The target is a YCII-related domain-containing protein from the Terrabacteria group.

Target sequence: MPSWIYLLHPPRPDFAATMTDEESTVFGEHFAYLQQLLADGVLVLAGPTLGTVNTGIAVFEAPDEAAARAVMEADPTIVHGVVTGELREMRVSLLRGRD

Starting nanobody: DVQLVESGGGLVQAGGSLRLSCAASGFTFSKYFMYWGRQAPGKGREWVSGIGPKGSFTAYASSVKGRFTISRDNAKNTLYLQMNNLKPEDTALYYCAKLTVEPNFQYYESWGQGTQVTVSS

All structures and binding outcomes here were predicted, and none was measured.

## Mutant 1: F105L and Y107W

With F105L and Y107W in CDR3, predicted affinity increased, making this the running best. Leucine kept the phenylalanine's contacts with target A16, P48 and N54 but lost F15, M19 and F27, while tryptophan lay against target F31 as tyrosine had. Hydrogen bonds to target Q35 and Q36 also disappeared, so the contacts did not explain the gain.

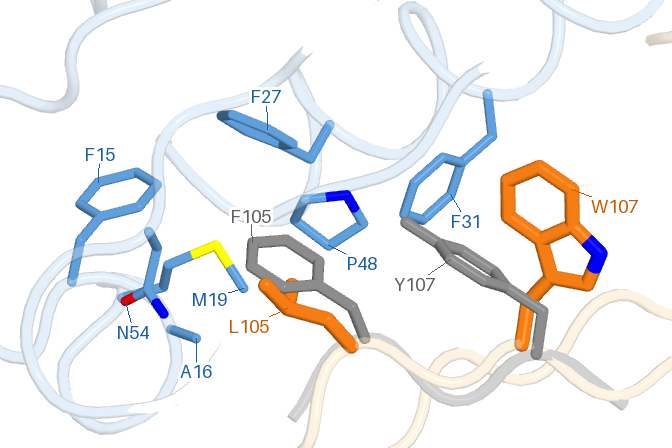
F105L and Y107W, with old side chains gray, new ones orange and target residues, including F31 and P48, blue. These views use one predicted model apiece and draw its polar contacts as dashes; only those that persist from model to model count as bonds in the text.

## Mutant 2: E109L

E109L in CDR3 left predicted affinity about the same and was not kept. Glutamate had hydrogen-bonded to target Q35, which leucine only grazed, suggesting that the bond contributed little.

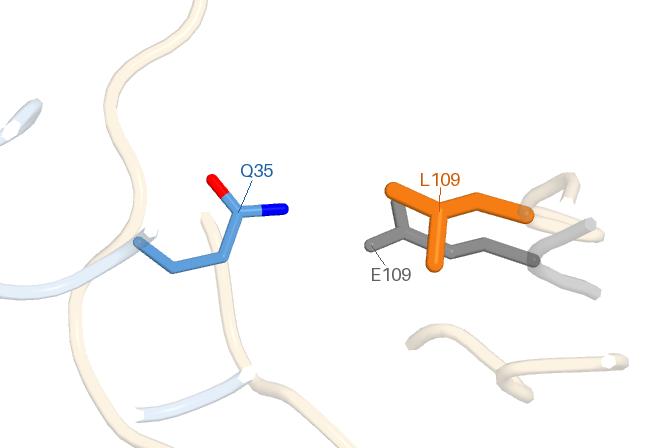
E109L beside target Q35.

## Mutant 3: F57K

F57K in CDR2 made binding far less likely, by the model. Phenylalanine had rested against target E29 and A32, and the lysine mutant could not be placed reliably. A positive charge near E29 might look attractive, but this helical surface apparently preferred a broad, nonpolar ring.

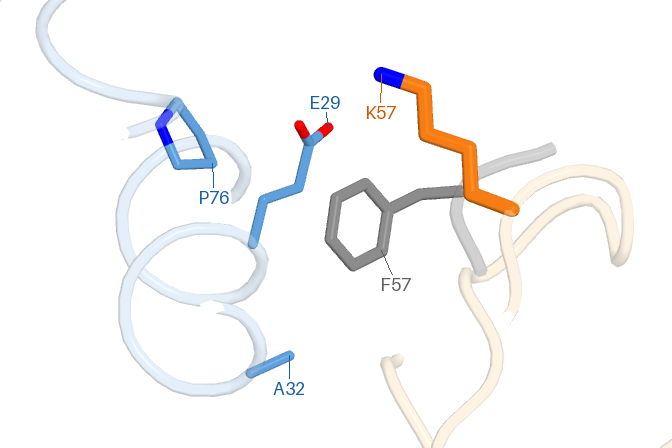
F57K with target E29, A32 and P76.

## Mutant 4: F33S and L105W

Combining F33S in CDR1 with L105W sharply decreased predicted affinity. Serine traded packing against target G28 and E29 for a hydrogen bond to S24. Tryptophan reached target F15, M19 and F27 and hydrogen-bonded to N54, but the nanobody shifted, taking its W47 off target Q35 and Q36. Either replacement could have been responsible.

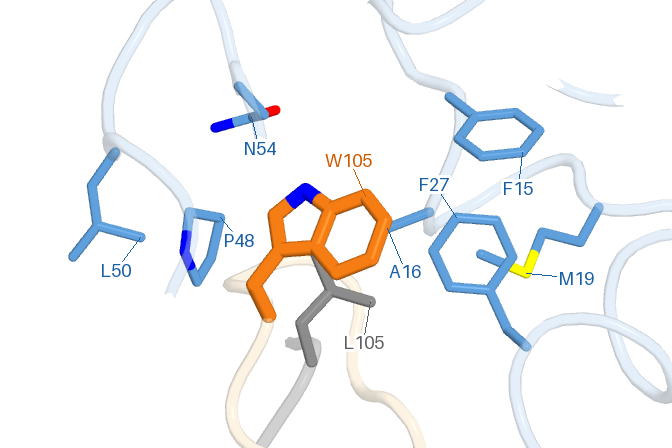
L105W among target F15, M19, F27, P48 and N54.

## Mutant 5: F33V and S56I

The mutant carrying F33V and S56I outperformed the running best in silico and took its place. Valine preserved the contacts with target G28 and E29, while CDR2 position 56 made no consistent contact before or after. Binder P53 now met target T25 and E29, and binder F57 reached target Y33. A smaller residue at 33 may have let CDR2 settle closer, though neither replacement was tested alone.

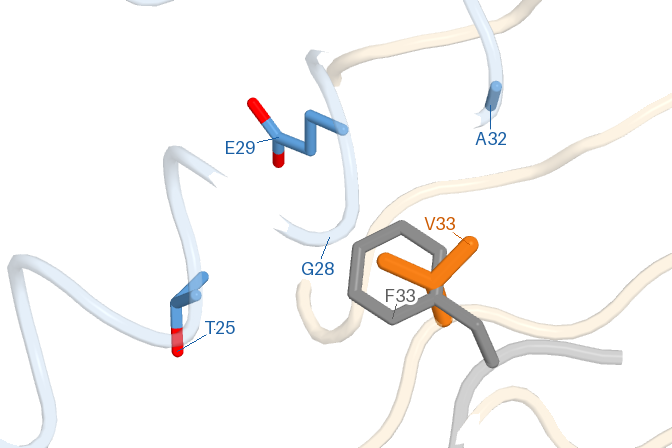
F33V facing target T25, G28, E29 and A32.

## Mutant 6: V101F

Predicted affinity decreased with V101F in CDR3. Valine had touched target F31, whereas phenylalanine reached M19. Binder L105 lost target M19 and F27, and binder L99 lost target G28, so the ring probably crowded its neighbours out of place.

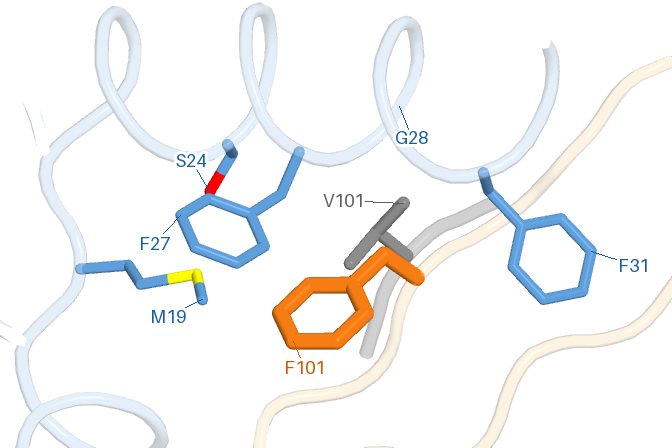
V101F near target M19, F27 and F31.

## Mutant 7: L105D and E109L

Together, L105D and E109L underperformed by a wide margin in silico. Binder L105 had covered target A16, M19, F27 and P48, but aspartate retained only P48, and position 109 lost its bond to target Q35. Since E109L alone had been neutral earlier, the likelier cause was placing a charge in a hydrophobic patch.

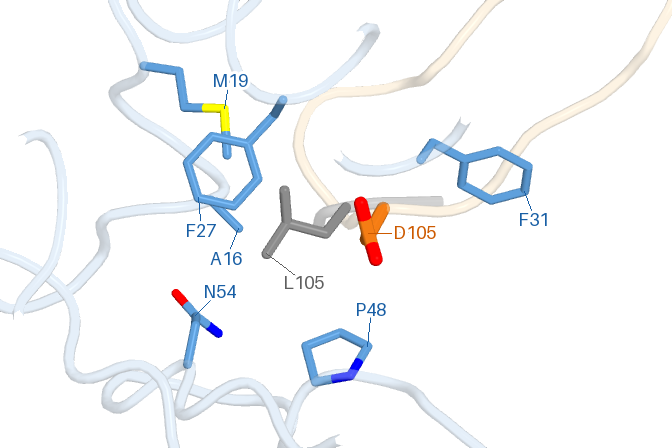
L105D amid target A16, M19, F27 and P48.

## Mutant 8: A59L and P103G

With A59L in CDR2 and P103G in CDR3, binding was about as likely as before, by the model, and the running best stood. Leucine added target A32 and Y33 to alanine's contact with Q36. Glycine formed a backbone hydrogen bond with target A17, where proline had only brushed A16. However, binder F57 lost target A32 and Y33, so leucine may simply have taken over its neighbour's surface.

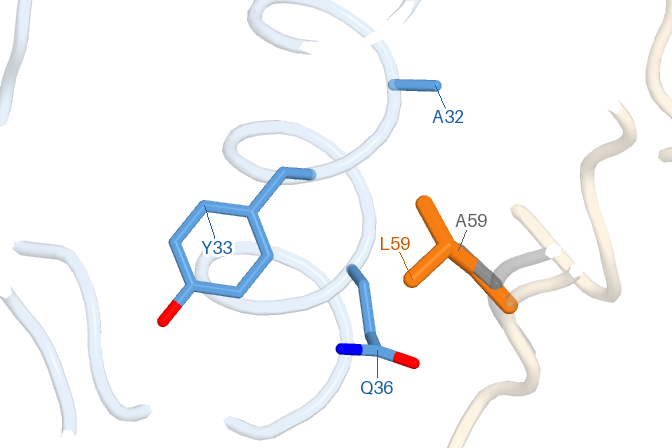
A59L alongside target A32, Y33 and Q36.

## Mutant 9: G52I and F57H

The CDR2 replacements G52I and F57H greatly decreased predicted affinity. Binder G52 had skimmed target E29, and F57 had spanned target E29, A32, Y33 and P76, but the mutant gave no dependable complex. Histidine's polarity, isoleucine's added bulk or both may have disrupted that fit.

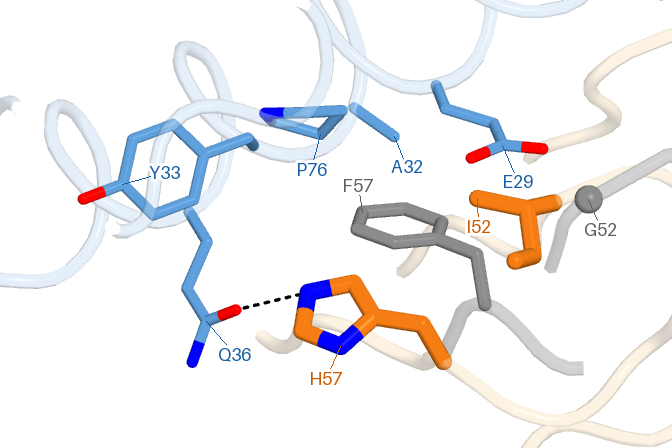
G52I and F57H with target E29, A32, Y33 and P76.

## Mutant 10: N104M and E109N

By the model, the mutant with N104M and E109N in CDR3 was much less likely to bind. Methionine turned glancing contacts with target A16 and A17 into packing and a backbone hydrogen bond to A16. Position 109 lost its bond to target Q35, but that loss had been tolerated with E109L, leaving this drop unexplained by the contacts.

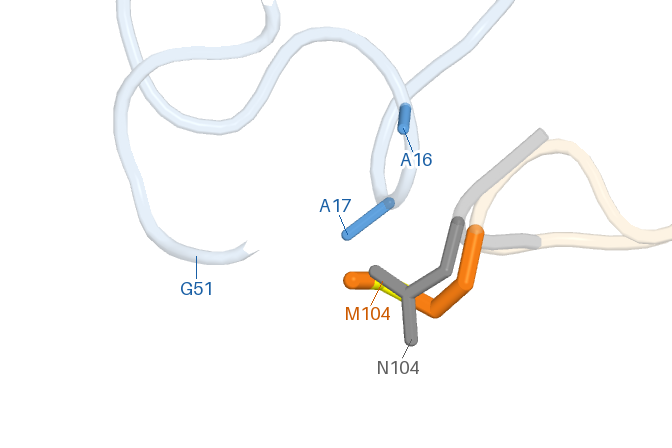
N104M next to target A16, A17 and G51.

## Mutant 11: V33L and V101S

Predicted affinity fell steeply with V33L and V101S. Leucine kept target G28 but exchanged E29 for A32, and serine gave up target F31, scarcely reaching S24. The nanobody shifted, and its P53 left target E29. Extra bulk at 33 and lost hydrophobic packing at 101 were both plausible causes.

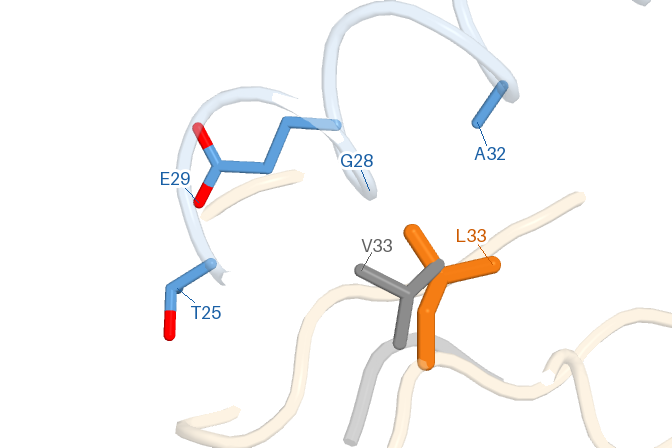
V33L opposite target G28, E29 and A32.

## Mutant 12: V33Y and A59V

V33Y with A59V heavily underperformed the running best in silico. The new tyrosine left target G28 and E29 for A32 and a hydrogen bond to Q35, while position 59 moved from target Q36 to A32. Binder P53 lost target E29, and binder F57 lost target Y33. The added hydrogen bonding apparently could not offset the disturbed packing.

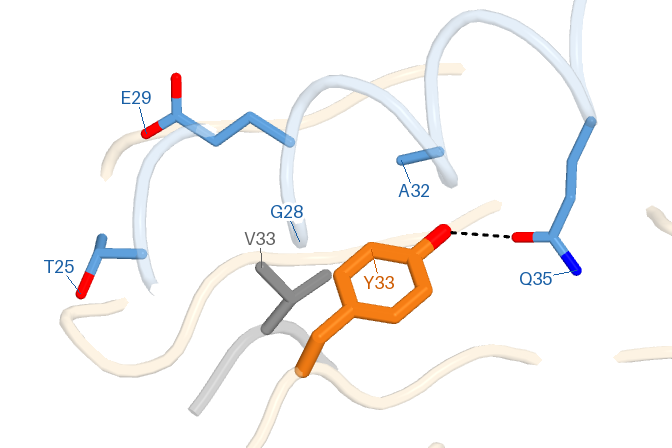
V33Y with target G28, E29, A32 and Q35.

## Mutant 13: P53R

P53R in CDR2 caused a large decrease in predicted affinity. Proline had sat against target T25 and E29, whereas arginine formed a salt bridge with target D21 in a different binding orientation. That charge pair was presumably a poor substitute for the original close fit.

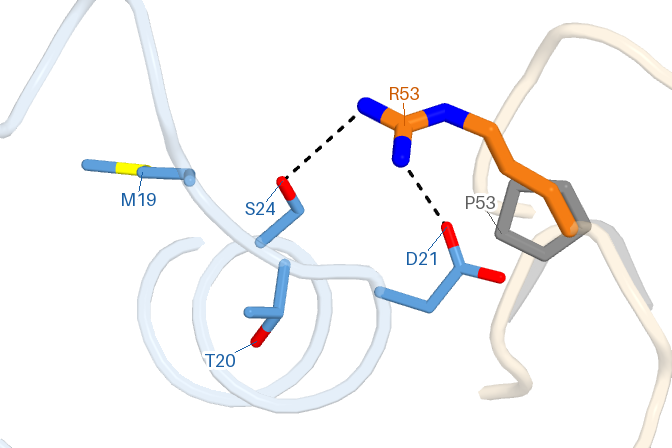
P53R near target D21 and S24, with the old binder laid onto the new pose.

## Mutant 14: V33K

V33K left the nanobody far less likely to bind, by the model. Valine had fitted against target G28 and E29, and no trustworthy arrangement emerged with lysine. Glycine leaves a shallow hollow on a helix, which probably suited a compact, nonpolar group better than a long, charged one.

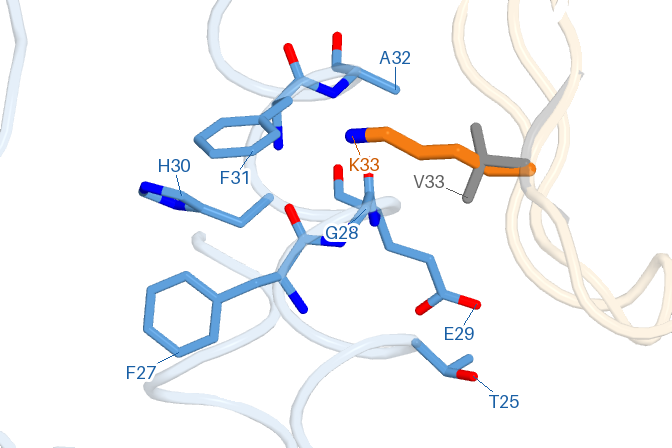
V33K laid onto the earlier design's pose, by target G28, E29 and A32.

## Mutant 15: N104Y and L105G

Predicted affinity was essentially unchanged by N104Y and L105G, and neither was carried forward. Glycine surrendered leucine's packing, making only faint contact with target F31 and P48. Tyrosine lay against target A16 and N54, more engaged than asparagine had been, and may have compensated from the neighbouring position.

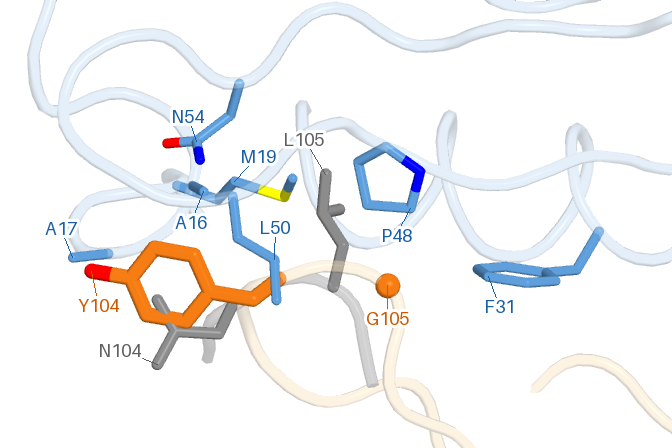
N104Y and L105G around target A16, F31, P48 and N54.

## Mutant 16: P53L and V101A

The P53L and V101A mutant underperformed severely in silico. Leucine held target T25 but lost E29, and alanine no longer reached target F31. Binder L105 also came away from target M19 and F27. Packing thus seemed to loosen in both CDR2 and CDR3, with neither replacement isolated.

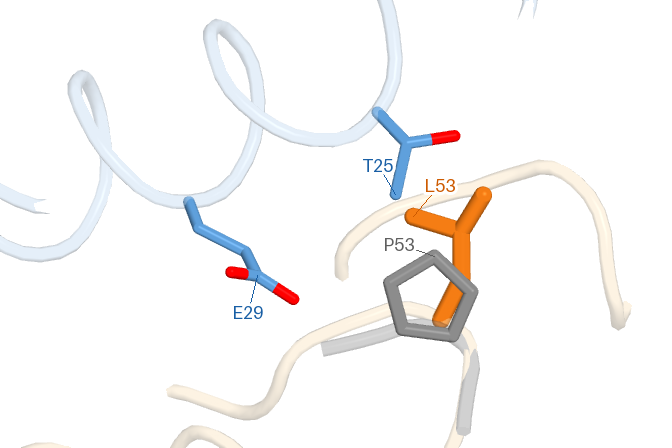
P53L beside target T25 and E29.

## Mutant 17: F57R and N104S

Binding became far less likely, by the model, with F57R and N104S. No reliable complex remained to compare with binder F57's broad packing and N104's light contacts. The resemblance to F57K pointed toward arginine, although serine could have contributed.

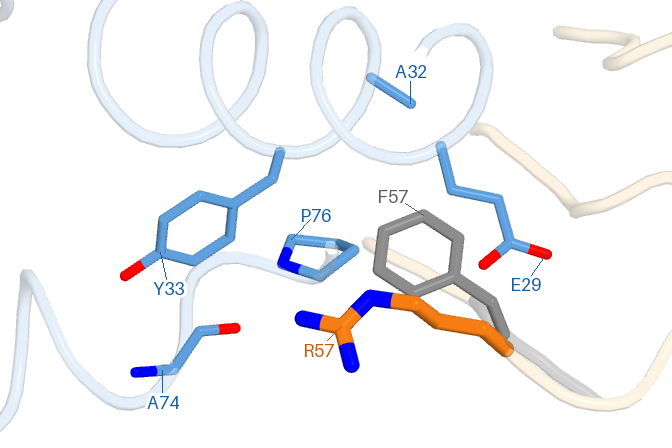
F57R laid onto the earlier design's pose, near target E29, A32, Y33 and P76.

## Mutant 18: W107Y

W107Y, restoring the starting residue, increased predicted affinity and gave a new running best. Both rings rested on target F31. Elsewhere, binder Y35 lost target Q35 and binder V101 lost target F31, so the contacts offered no clear reason. The result hinted that F105L had driven the first mutant's gain, though the background differed.

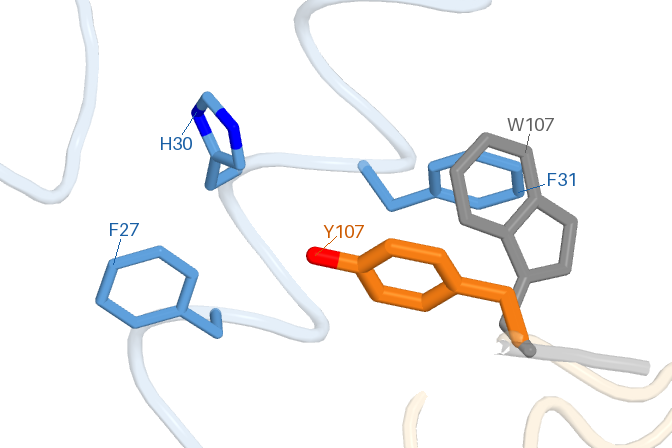
W107Y with target F27, H30 and F31.

## Mutant 19: Y107N

Y107N decreased predicted affinity and was not kept. Asparagine still touched target F31, while binder L105 gained target N54 and lost F27. A small polar amide was probably a poorer partner for F31 than an aromatic ring.

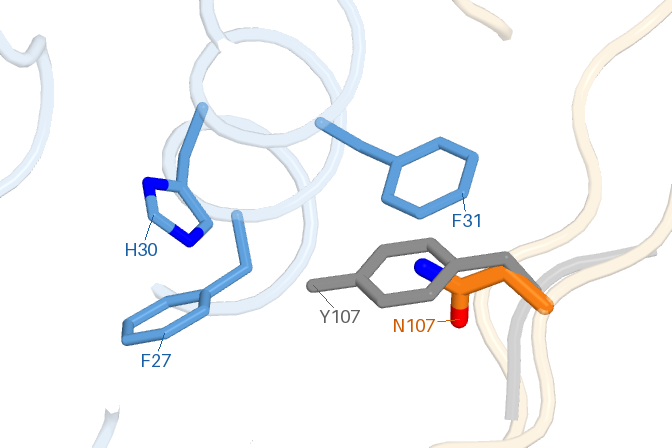
Y107N with target F27, H30 and F31.

## What the target wants from a binder

The best design overall was mutant 18, which differed from the start by F33V, S56I and F105L. It far outperformed the start in silico, and its interface was confidently predicted.

Final sequence: DVQLVESGGGLVQAGGSLRLSCAASGFTFSKYVMYWGRQAPGKGREWVSGIGPKGIFTAYASSVKGRFTISRDNAKNTLYLQMNNLKPEDTALYYCAKLTVEPNLQYYESWGQGTQVTVSS

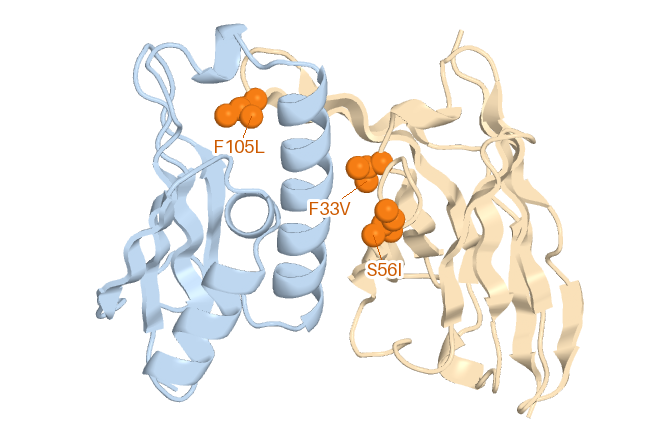
The final complex, with the target pale blue, the binder pale orange and side chains that differ from the start as orange spheres.

The predictions favor closely fitted, nonpolar side chains along the target's helical face. That means a compact valine at binder position 33 over target G28 and E29, proline at 53 against target T25 and E29, and phenylalanine at 57 across target E29, A32, Y33 and P76. In the modelled framework, W47 rests on target Q35 and Q36, while Y60 and S62 hydrogen-bond to target Q36 and D40 respectively, though none of these was varied.

In CDR3, the predictions favor valine at 101 near target F27, tyrosine at 107 on target F31, and leucine at 105 in the patch formed by target A16, M19, F27 and P48. Glycine at 105 was tolerated alongside tyrosine at 104, and the hydrogen bond from binder E109 appeared dispensable.

They argue against positive charges at binder positions 33, 53 and 57, a large ring at 101, and probably aspartate at 105 or extra bulk at 33. A new hydrogen bond or salt bridge is not expected to repay the loss of this packing.